# Fitting a nanobody to a helix and a strand edge

An exposed helix beside a β-strand edge poses two chemical problems: covering the helix's aromatic side chains, and pairing with the strand's backbone amid charged neighbours. A nanobody faced both on an SGNH/GDSL hydrolase family protein from Sphingomonas. None of these binders was made or assayed; all structures and binding effects were computed.

Target sequence: MLDCLLLGDSIATGIAAVLNAGGPICAVAARVGAGSGELAAQIAKAGPYPVTIVSMGTNDKRGSTGLDTNLANARMALGRARVLWVLPYDRRAAYSVTQVAFRFGDELIDLAGFATRDRIHPASYREVAAALPK

Starting nanobody: QVQLVETGGGSVQAGDSLTLSCAASERTDGIYVMGWYRQVPGKEREPVAALYIGLGIINYADSVEGRFTISRDNAKNTMYLRMSSLKPEDTAVYYCAALYRISRGYHLVYWGQGTQVTVSS

The predicted pose of the binder on its target:
């Protein structure tokens, strides 16, 4: 069984690439372009892991009513796992993710603390991965 | 490292008001969210109110909206929960919580020790 699980979107795949560079450490159920509606399927496919890292929100349309509900449902499905949320650069989506993280007492890493090259992706996934808790 | 200290709990009658305070031991520039949770024995901790400081947003649980007010003083190291029109179902241990930035980008939730609020009919 691998040590961690990456869920969500392209940002999760980018982080996973760094973490897995020396061999498979984390399982990856994330998909480039994924919106929050896909989280339930990703979790069902992946199974349980002691640490789960979730990046989500950047691909959900502004004004969509599903993001908060999908995040909460996904978090409940993860149960007692240690969950680390990755906040997107988009501040409205970041608010939704912060809300679920705080509600459940989870940890988070805010991409806003890292340079971006296109307002969606960090300039260096290596720097983001280095800031993750051990 | 960060300490959150709640005060103001106690026993009151239904319809009364009570104000809880939460003092943080460190500067607030690392705080992203502060809020209050409550827990009845045998049940899970539930959210009551939250200040999303970086976003300028306040959230209340449906069960307390219109009755409870969360606020923060100008010094930013103390948060308050003013509870009015208290009901017996508000009886719980109330916890102050804060989401602090620990290092570059990384944040954790810290919890206070809790303060008992008891509302009698």
């Amino acid at each position: 069984m691998l040590d961690c699980l990456l869920l969500g979107d392209s940002i999760a795949t980018g982080i996973a690439a760094v973490l897995n560079a020396g061999g498979p450490i984390c399982a990856v159920a994330a998909r480039v372009g994924a919106g929050s509606g896909e989280l339930a399927a990703q979790i069902a496919k992946a199974g349980p892991y002691p640490v789960t890292i979730v990046s989500m929100g950047t691909n959900d349309k502004r004004g969509s009513t599903g993001l908060d509900t999908n995040l909460a449902n996904a978090r409940m499905a993860l149960g007692r796992a240690r969950v680390l949320w990755v906040l997107p650069y988009d501040r409205r989506a970041a608010y939704s993710v912060t809300q679920v993280a705080f509600r459940f007492g989870d940890e988070l890493i805010d991409l806003a603390g890292f340079a971006t090259r296109d307002r969606i992706h960090p300039a260096s996934y290596r720097e983001v991965a280095a800031a993750l808790p051990k | 490292q960060v300490q959150l200290v709640e005060t103001g709990g106690g026993s009151v009658q239904a319809g009364d008001s009570l104000t809880l305070s939460c003092a943080a031991s460190e500067r607030t520039d690392g705080i992203y969210v502060m809020g209050w949770y409550r827990q009845v024995p045998g049940k899970e901790r539930e959210p009551v109110a939250a200040l999303y400081i970086g976003l300028g947003i306040i959230n209340y649980a449906d069960s307390v909206e219109g009755r409870f007010t969360i606020s923060r003083d100008n010094a930013k190291n103390t948060m308050y929960l003013r509870m009015s029109s208290l009901k017996p179902e508000d009886t719980a241990v109330y916890y102050c919580a804060a989401l602090y930035r620990i290092s570059r980008g990384y944040h954790l939730v810290y919890w206070g020790q809790g303060t008992q609020v008891t509302v009698s009919s």

Numbering is sequential along each chain, not an antibody scheme, and residues are the binder's unless marked as the target's.

Initially, Y52, L55 and I57 of CDR2 lay against target Y95, while V33, Y37, A50, A97 and V109 surrounded target F102. CDR3 followed the strand, pairing its backbone with target L108 and D110. This design was the first lead.

## G35D+Y52T+I57V

G35D+Y52T+I57V greatly reduced predicted binding. Y52 had covered target Y95, T98 and Q99, I57 had touched target Y95, and G35 had grazed target F102. The mutant could not be placed reliably. Losing the ring or burying a charge may have hurt, but neither was tested alone here.

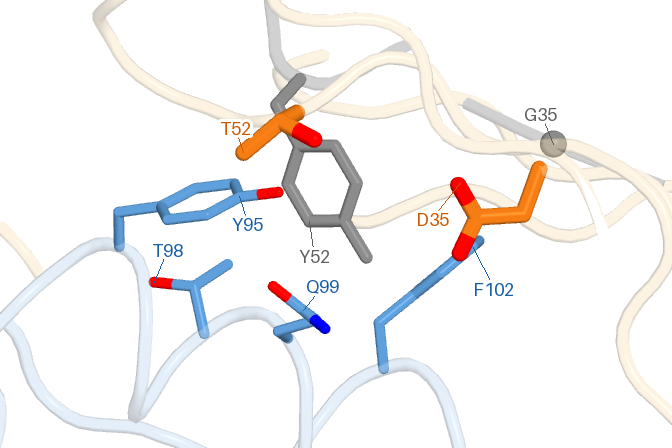
Y52T and G35D laid onto the earlier pose, with old side chains gray, new ones orange, and target Y95, T98, Q99 and F102 blue. These views use one predicted model apiece and draw its polar contacts as dashes; the discussion ignores those that don't recur across predictions.

## R104Q

Against the current lead, R104Q was predicted to leave a far poorer binder. R104 had formed a salt bridge with target E127, hydrogen-bonded to the target G113 backbone and rested on target F114. Glutamine, shorter and neutral, gave no dependable pose, suggesting that reach and charge mattered.

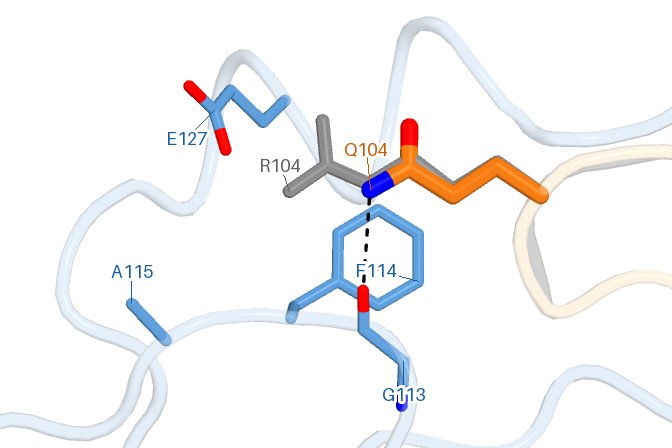
R104Q beside target G113, F114, A115 and E127.

## Y52V+L99I

Y52V+L99I was expected to be a much weaker binder than the current lead. Y52 had lain across the helix and L99 against target L108; the mutant's position was uncertain. Valine plausibly covered too little of the helix, although L99I may have contributed.

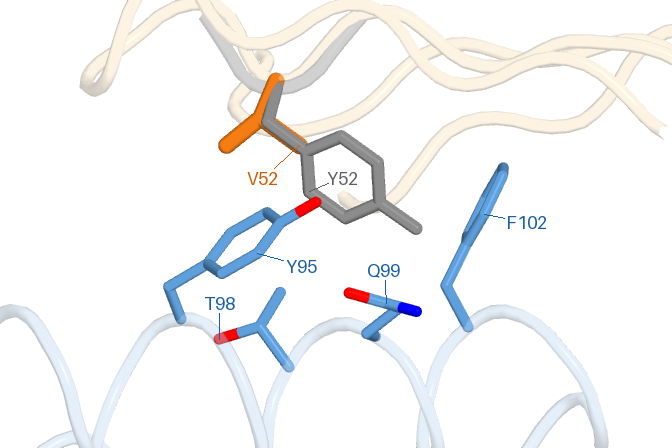
Y52V laid onto the earlier pose, near target Y95, T98, Q99 and F102.

## G105A

G105A sharply lowered computed binding. G105 had made a backbone hydrogen bond with target D110, and the mutant yielded no trustworthy pose. Alanine can make the same bond, so the contacts did not explain the loss.

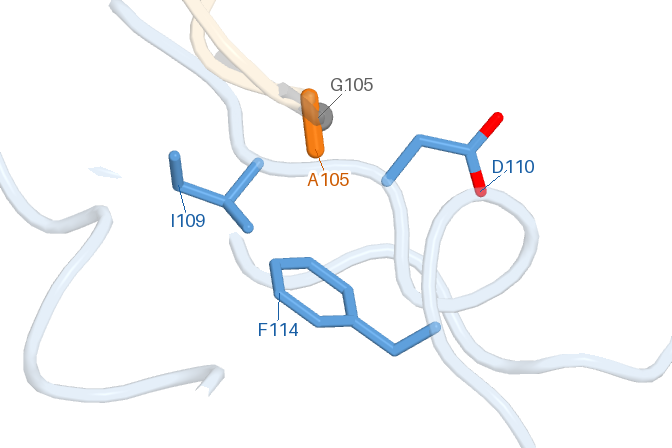
G105A beside target I109, D110 and F114.

## H107Y+L108R

H107Y+L108R was predicted to give a better binder and became the current lead. Y107 kept histidine's backbone bond and packing with target L108, while binder R108 only brushed target E107, where leucine had packed. With no new contact, the source of the gain was unclear.

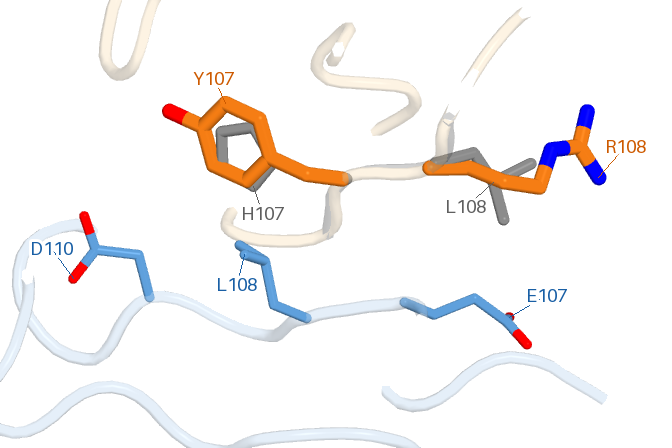
H107Y+L108R beside target E107, L108 and D110.

## R108D

Versus the current lead, R108D was modelled as the weaker binder. Aspartate pressed a negative charge against target E107, which arginine had only skimmed, so repulsion was a likely cause. V109 also left target F102, though Y32 gained contact with target T98.

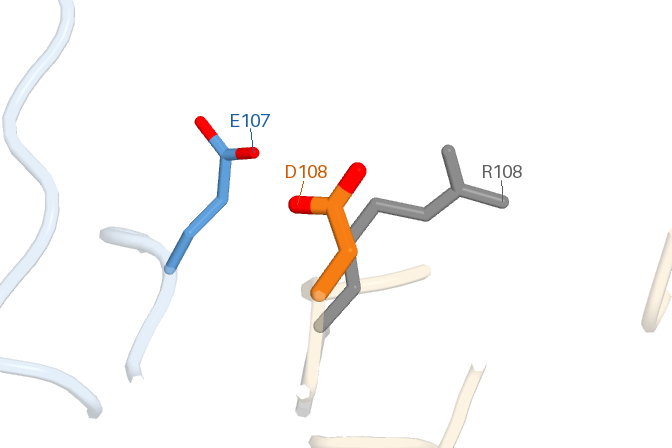
R108D beside target E107.

## I57F+R104K+R108Y

I57F+R104K+R108Y cut predicted binding severely. Lysine retained target E127 and F114 but lost arginine's bond to the target G113 backbone, and A50 and V109 came off target F102. These losses apparently outweighed new contacts from F57 to target Y95, Y108 to target E107, and Y32 to target L87, L108 and D110. No single mutation could be blamed.

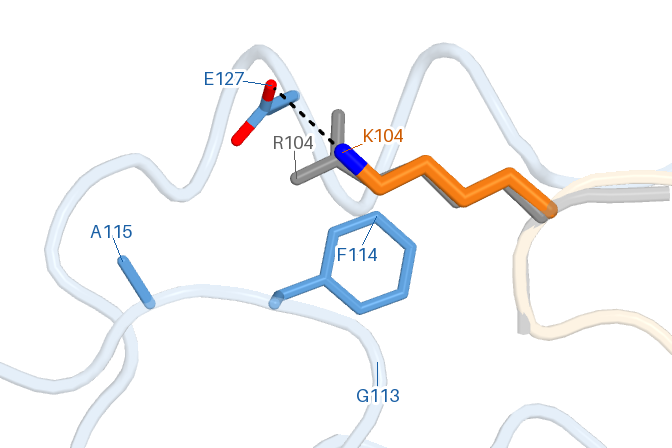
R104K beside target G113, F114, A115 and E127.

## L55F

L55F was expected to make a better binder and was carried forward. Leucine had reached only target Y95, whereas phenylalanine spread over target R91, A94, Y95 and T98. The broad ring probably buried more of the helix. Y32 also gained packing on target L87 and T98 and a hydrogen bond to target R91.

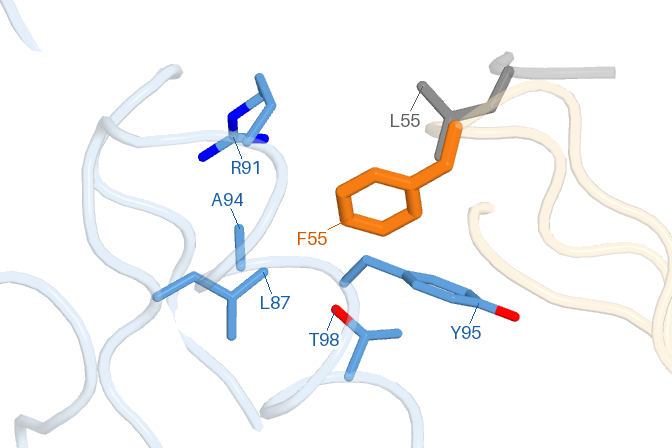
L55F, with the old binder laid onto the new pose, near target L87, R91, A94, Y95 and T98.

## Y52L

Versus the current lead, Y52L was predicted to be the weaker binder. Leucine held target Y95 but gave up target T98 and Q99, and Y32 lost its bond to target R91. Hydrophobicity alone seemed insufficient without tyrosine's span.

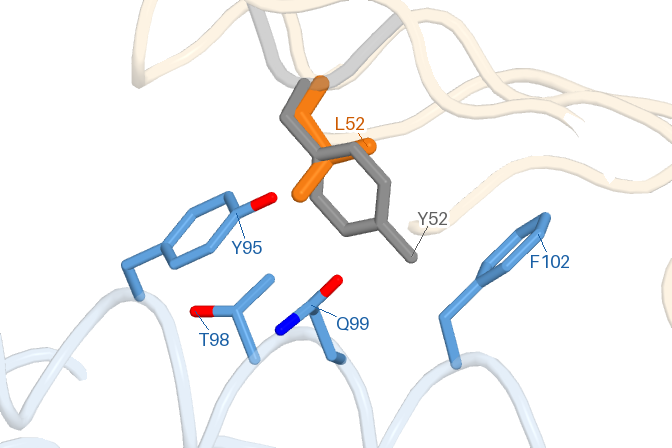
Y52L beside target Y95, T98, Q99 and F102.

## G105R

G105R reduced modelled binding. The new arginine kept the backbone bond to target D110 and settled onto target G113 and F114, while R104 lost both of those partners and its salt bridge to target E127. The newcomer appeared to displace a more useful neighbour.

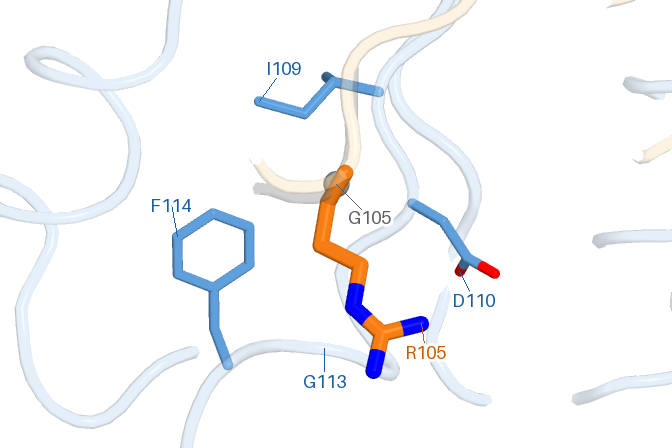
G105R beside target I109, D110, G113 and F114.

## G105A

Against the current lead, G105A was predicted to leave binding essentially unchanged, and glycine stayed. Alanine preserved the bond to target D110 and touched target F114. The same mutation had fared very badly in the starting design, so its effect apparently depended on the surrounding sequence.

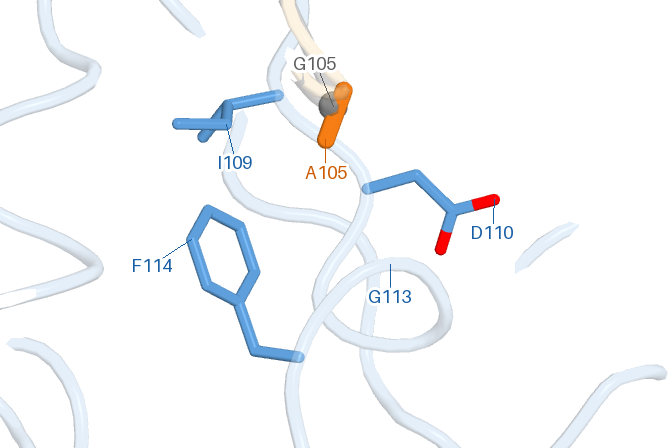
G105A beside target I109, D110, G113 and F114.

## R104N+G105T+Y106F

R104N+G105T+Y106F was computed to be a far weaker binder than the current lead. N104 lost target E127 and F114 and scarcely reached target G113, while T105 lay on target G113 and F114. F106 kept its packing but lacked the hydroxyl that had bonded to target E107. The result fitted a need for R104 without isolating it.

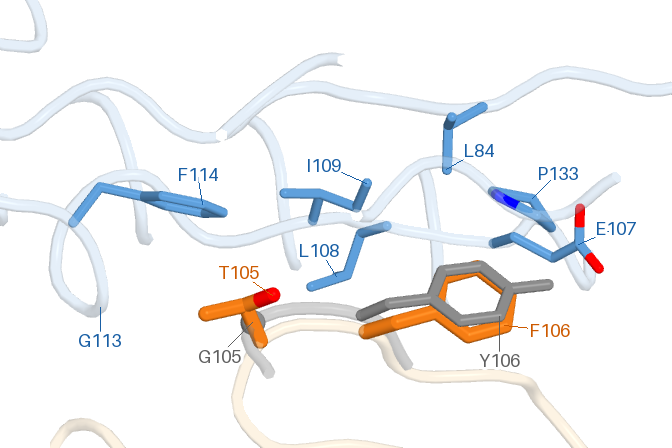
Y106F and G105T near target L84, E107, G113, F114 and P133.

## L99M

L99M did essentially nothing to predicted binding and was not kept. Methionine retained target F102 and L108 and added target A101, while N59 gained a hydrogen bond to target Q99. Either hydrophobic side chain seemed adequate, and extra contacts brought no clear benefit.

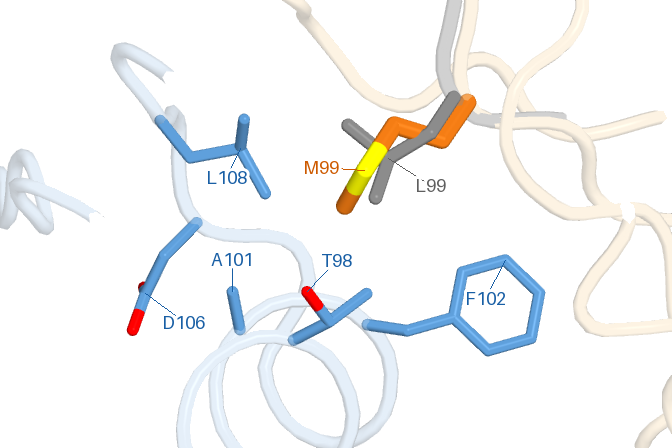
L99M beside target A101, F102 and L108.

## Y32F+M34V+V109F

Y32F+M34V+V109F was predicted to produce a better binder and became the current lead. F32 still packed against target L87, T98 and L108, but lost tyrosine's hydrogen bonds to target R91 and D110. Position 34 remained peripheral. F109 kept valine's contact with target G105 and also reached target F102. That aromatic packing was a plausible benefit, though the mutations were not separated.

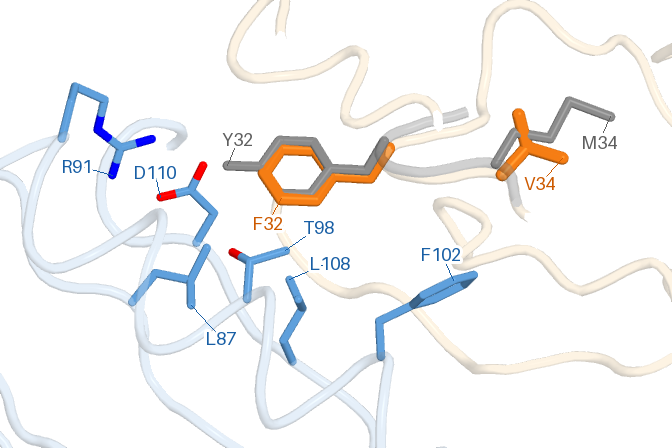
Y32F and M34V near target L87, R91, T98, F102, L108 and D110.

## F55D+Y106M+F109T

Versus the current lead, F55D+Y106M+F109T was expected to be much the weaker binder. D55 nearly lost touch with the helix. M106 kept hydrophobic contacts but lost target E107, and T109 exchanged target F102 for a bond to the target D106 backbone. Removing three rings together likely sacrificed too much packing.

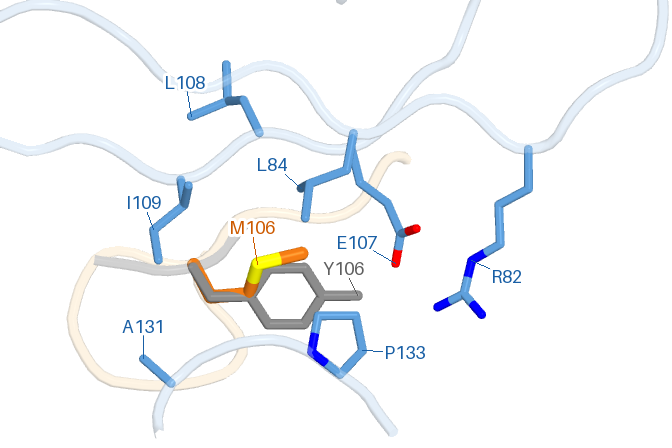
Y106M beside target L84, E107, L108, I109 and P133.

## F55L+Y106R

F55L+Y106R weakened computed binding. L55 touched the same helix residues as phenylalanine. R106 formed a salt bridge with target E107, but left target L84 and approached the positive target R82. Repulsion may have offset the bridge, and undoing the favourable L55F may also have cost something.

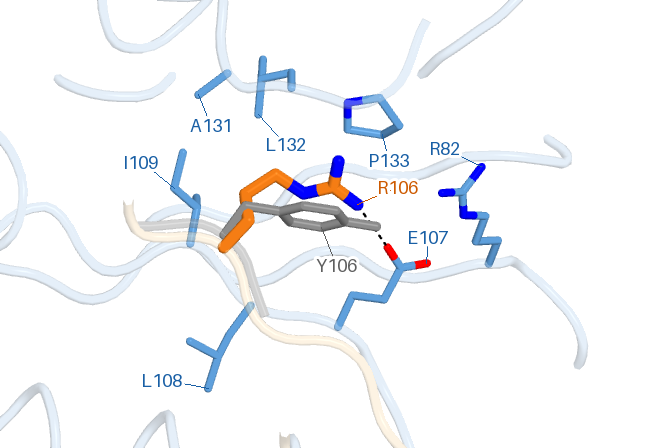
Y106R beside target R82, E107, I109, A131 and P133.

## V34R+F55Y

V34R+F55Y was predicted to leave an equally good binder, and the current lead stood. R34, like valine, hardly met target F102. Y55 lost target R91 but stayed on the helix, adding hydrogen bonds to target T98 and the target A94 backbone. Either ring seemed to serve.

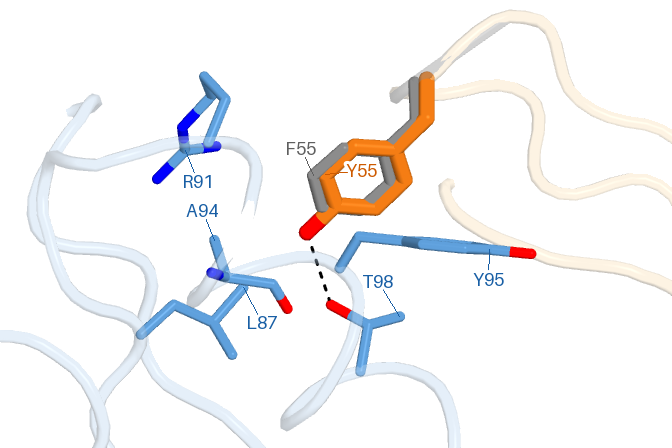
F55Y beside target R91, A94, Y95 and T98.

## What the predictions favoured

The best design carried Y32F+M34V+L55F+H107Y+L108R+V109F. It had a confidently modelled interface and was predicted to bind far better than the start.

Final sequence: QVQLVETGGGSVQAGDSLTLSCAASERTDGIFVVGWYRQVPGKEREPVAALYIGFGIINYADSVEGRFTISRDNAKNTMYLRMSSLKPEDTAVYYCAALYRISRGYYRFYWGQGTQVTVSS

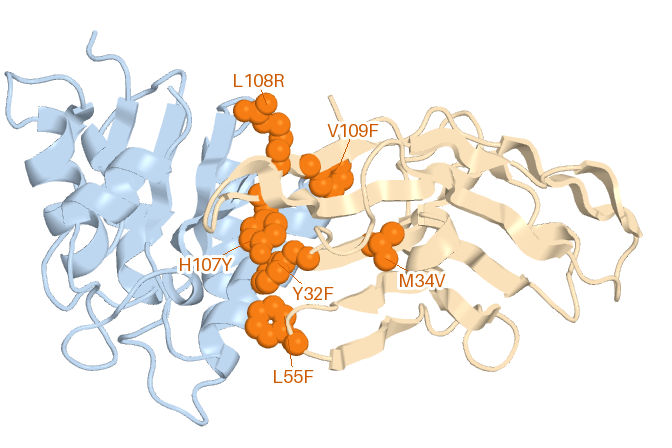
The final complex, with the target pale blue, the binder pale orange and the mutated side chains as orange spheres.

On the helix, the predictions favoured broad rings: tyrosine at 52 and phenylalanine, or perhaps tyrosine, at 55, covering target Y95 and T98. Target F102 sat among the binder's V33, Y37, A50, A97, L99 and F109, with methionine tolerated at 99. F32 and F109 were supported only as part of a group.

Along the strand, the favoured designs kept backbone pairing through 105 and 107, with glycine the safest choice at 105. They held arginine at 104 to engage target G113, F114 and E127 together, and tyrosine at 106 to combine packing on target L84 and P133 with a hydrogen bond to target E107.

The predictions argued against shrinking the interface rings, replacing R104 or crowding it from position 105, and placing an acid at binder position 108 beside target E107.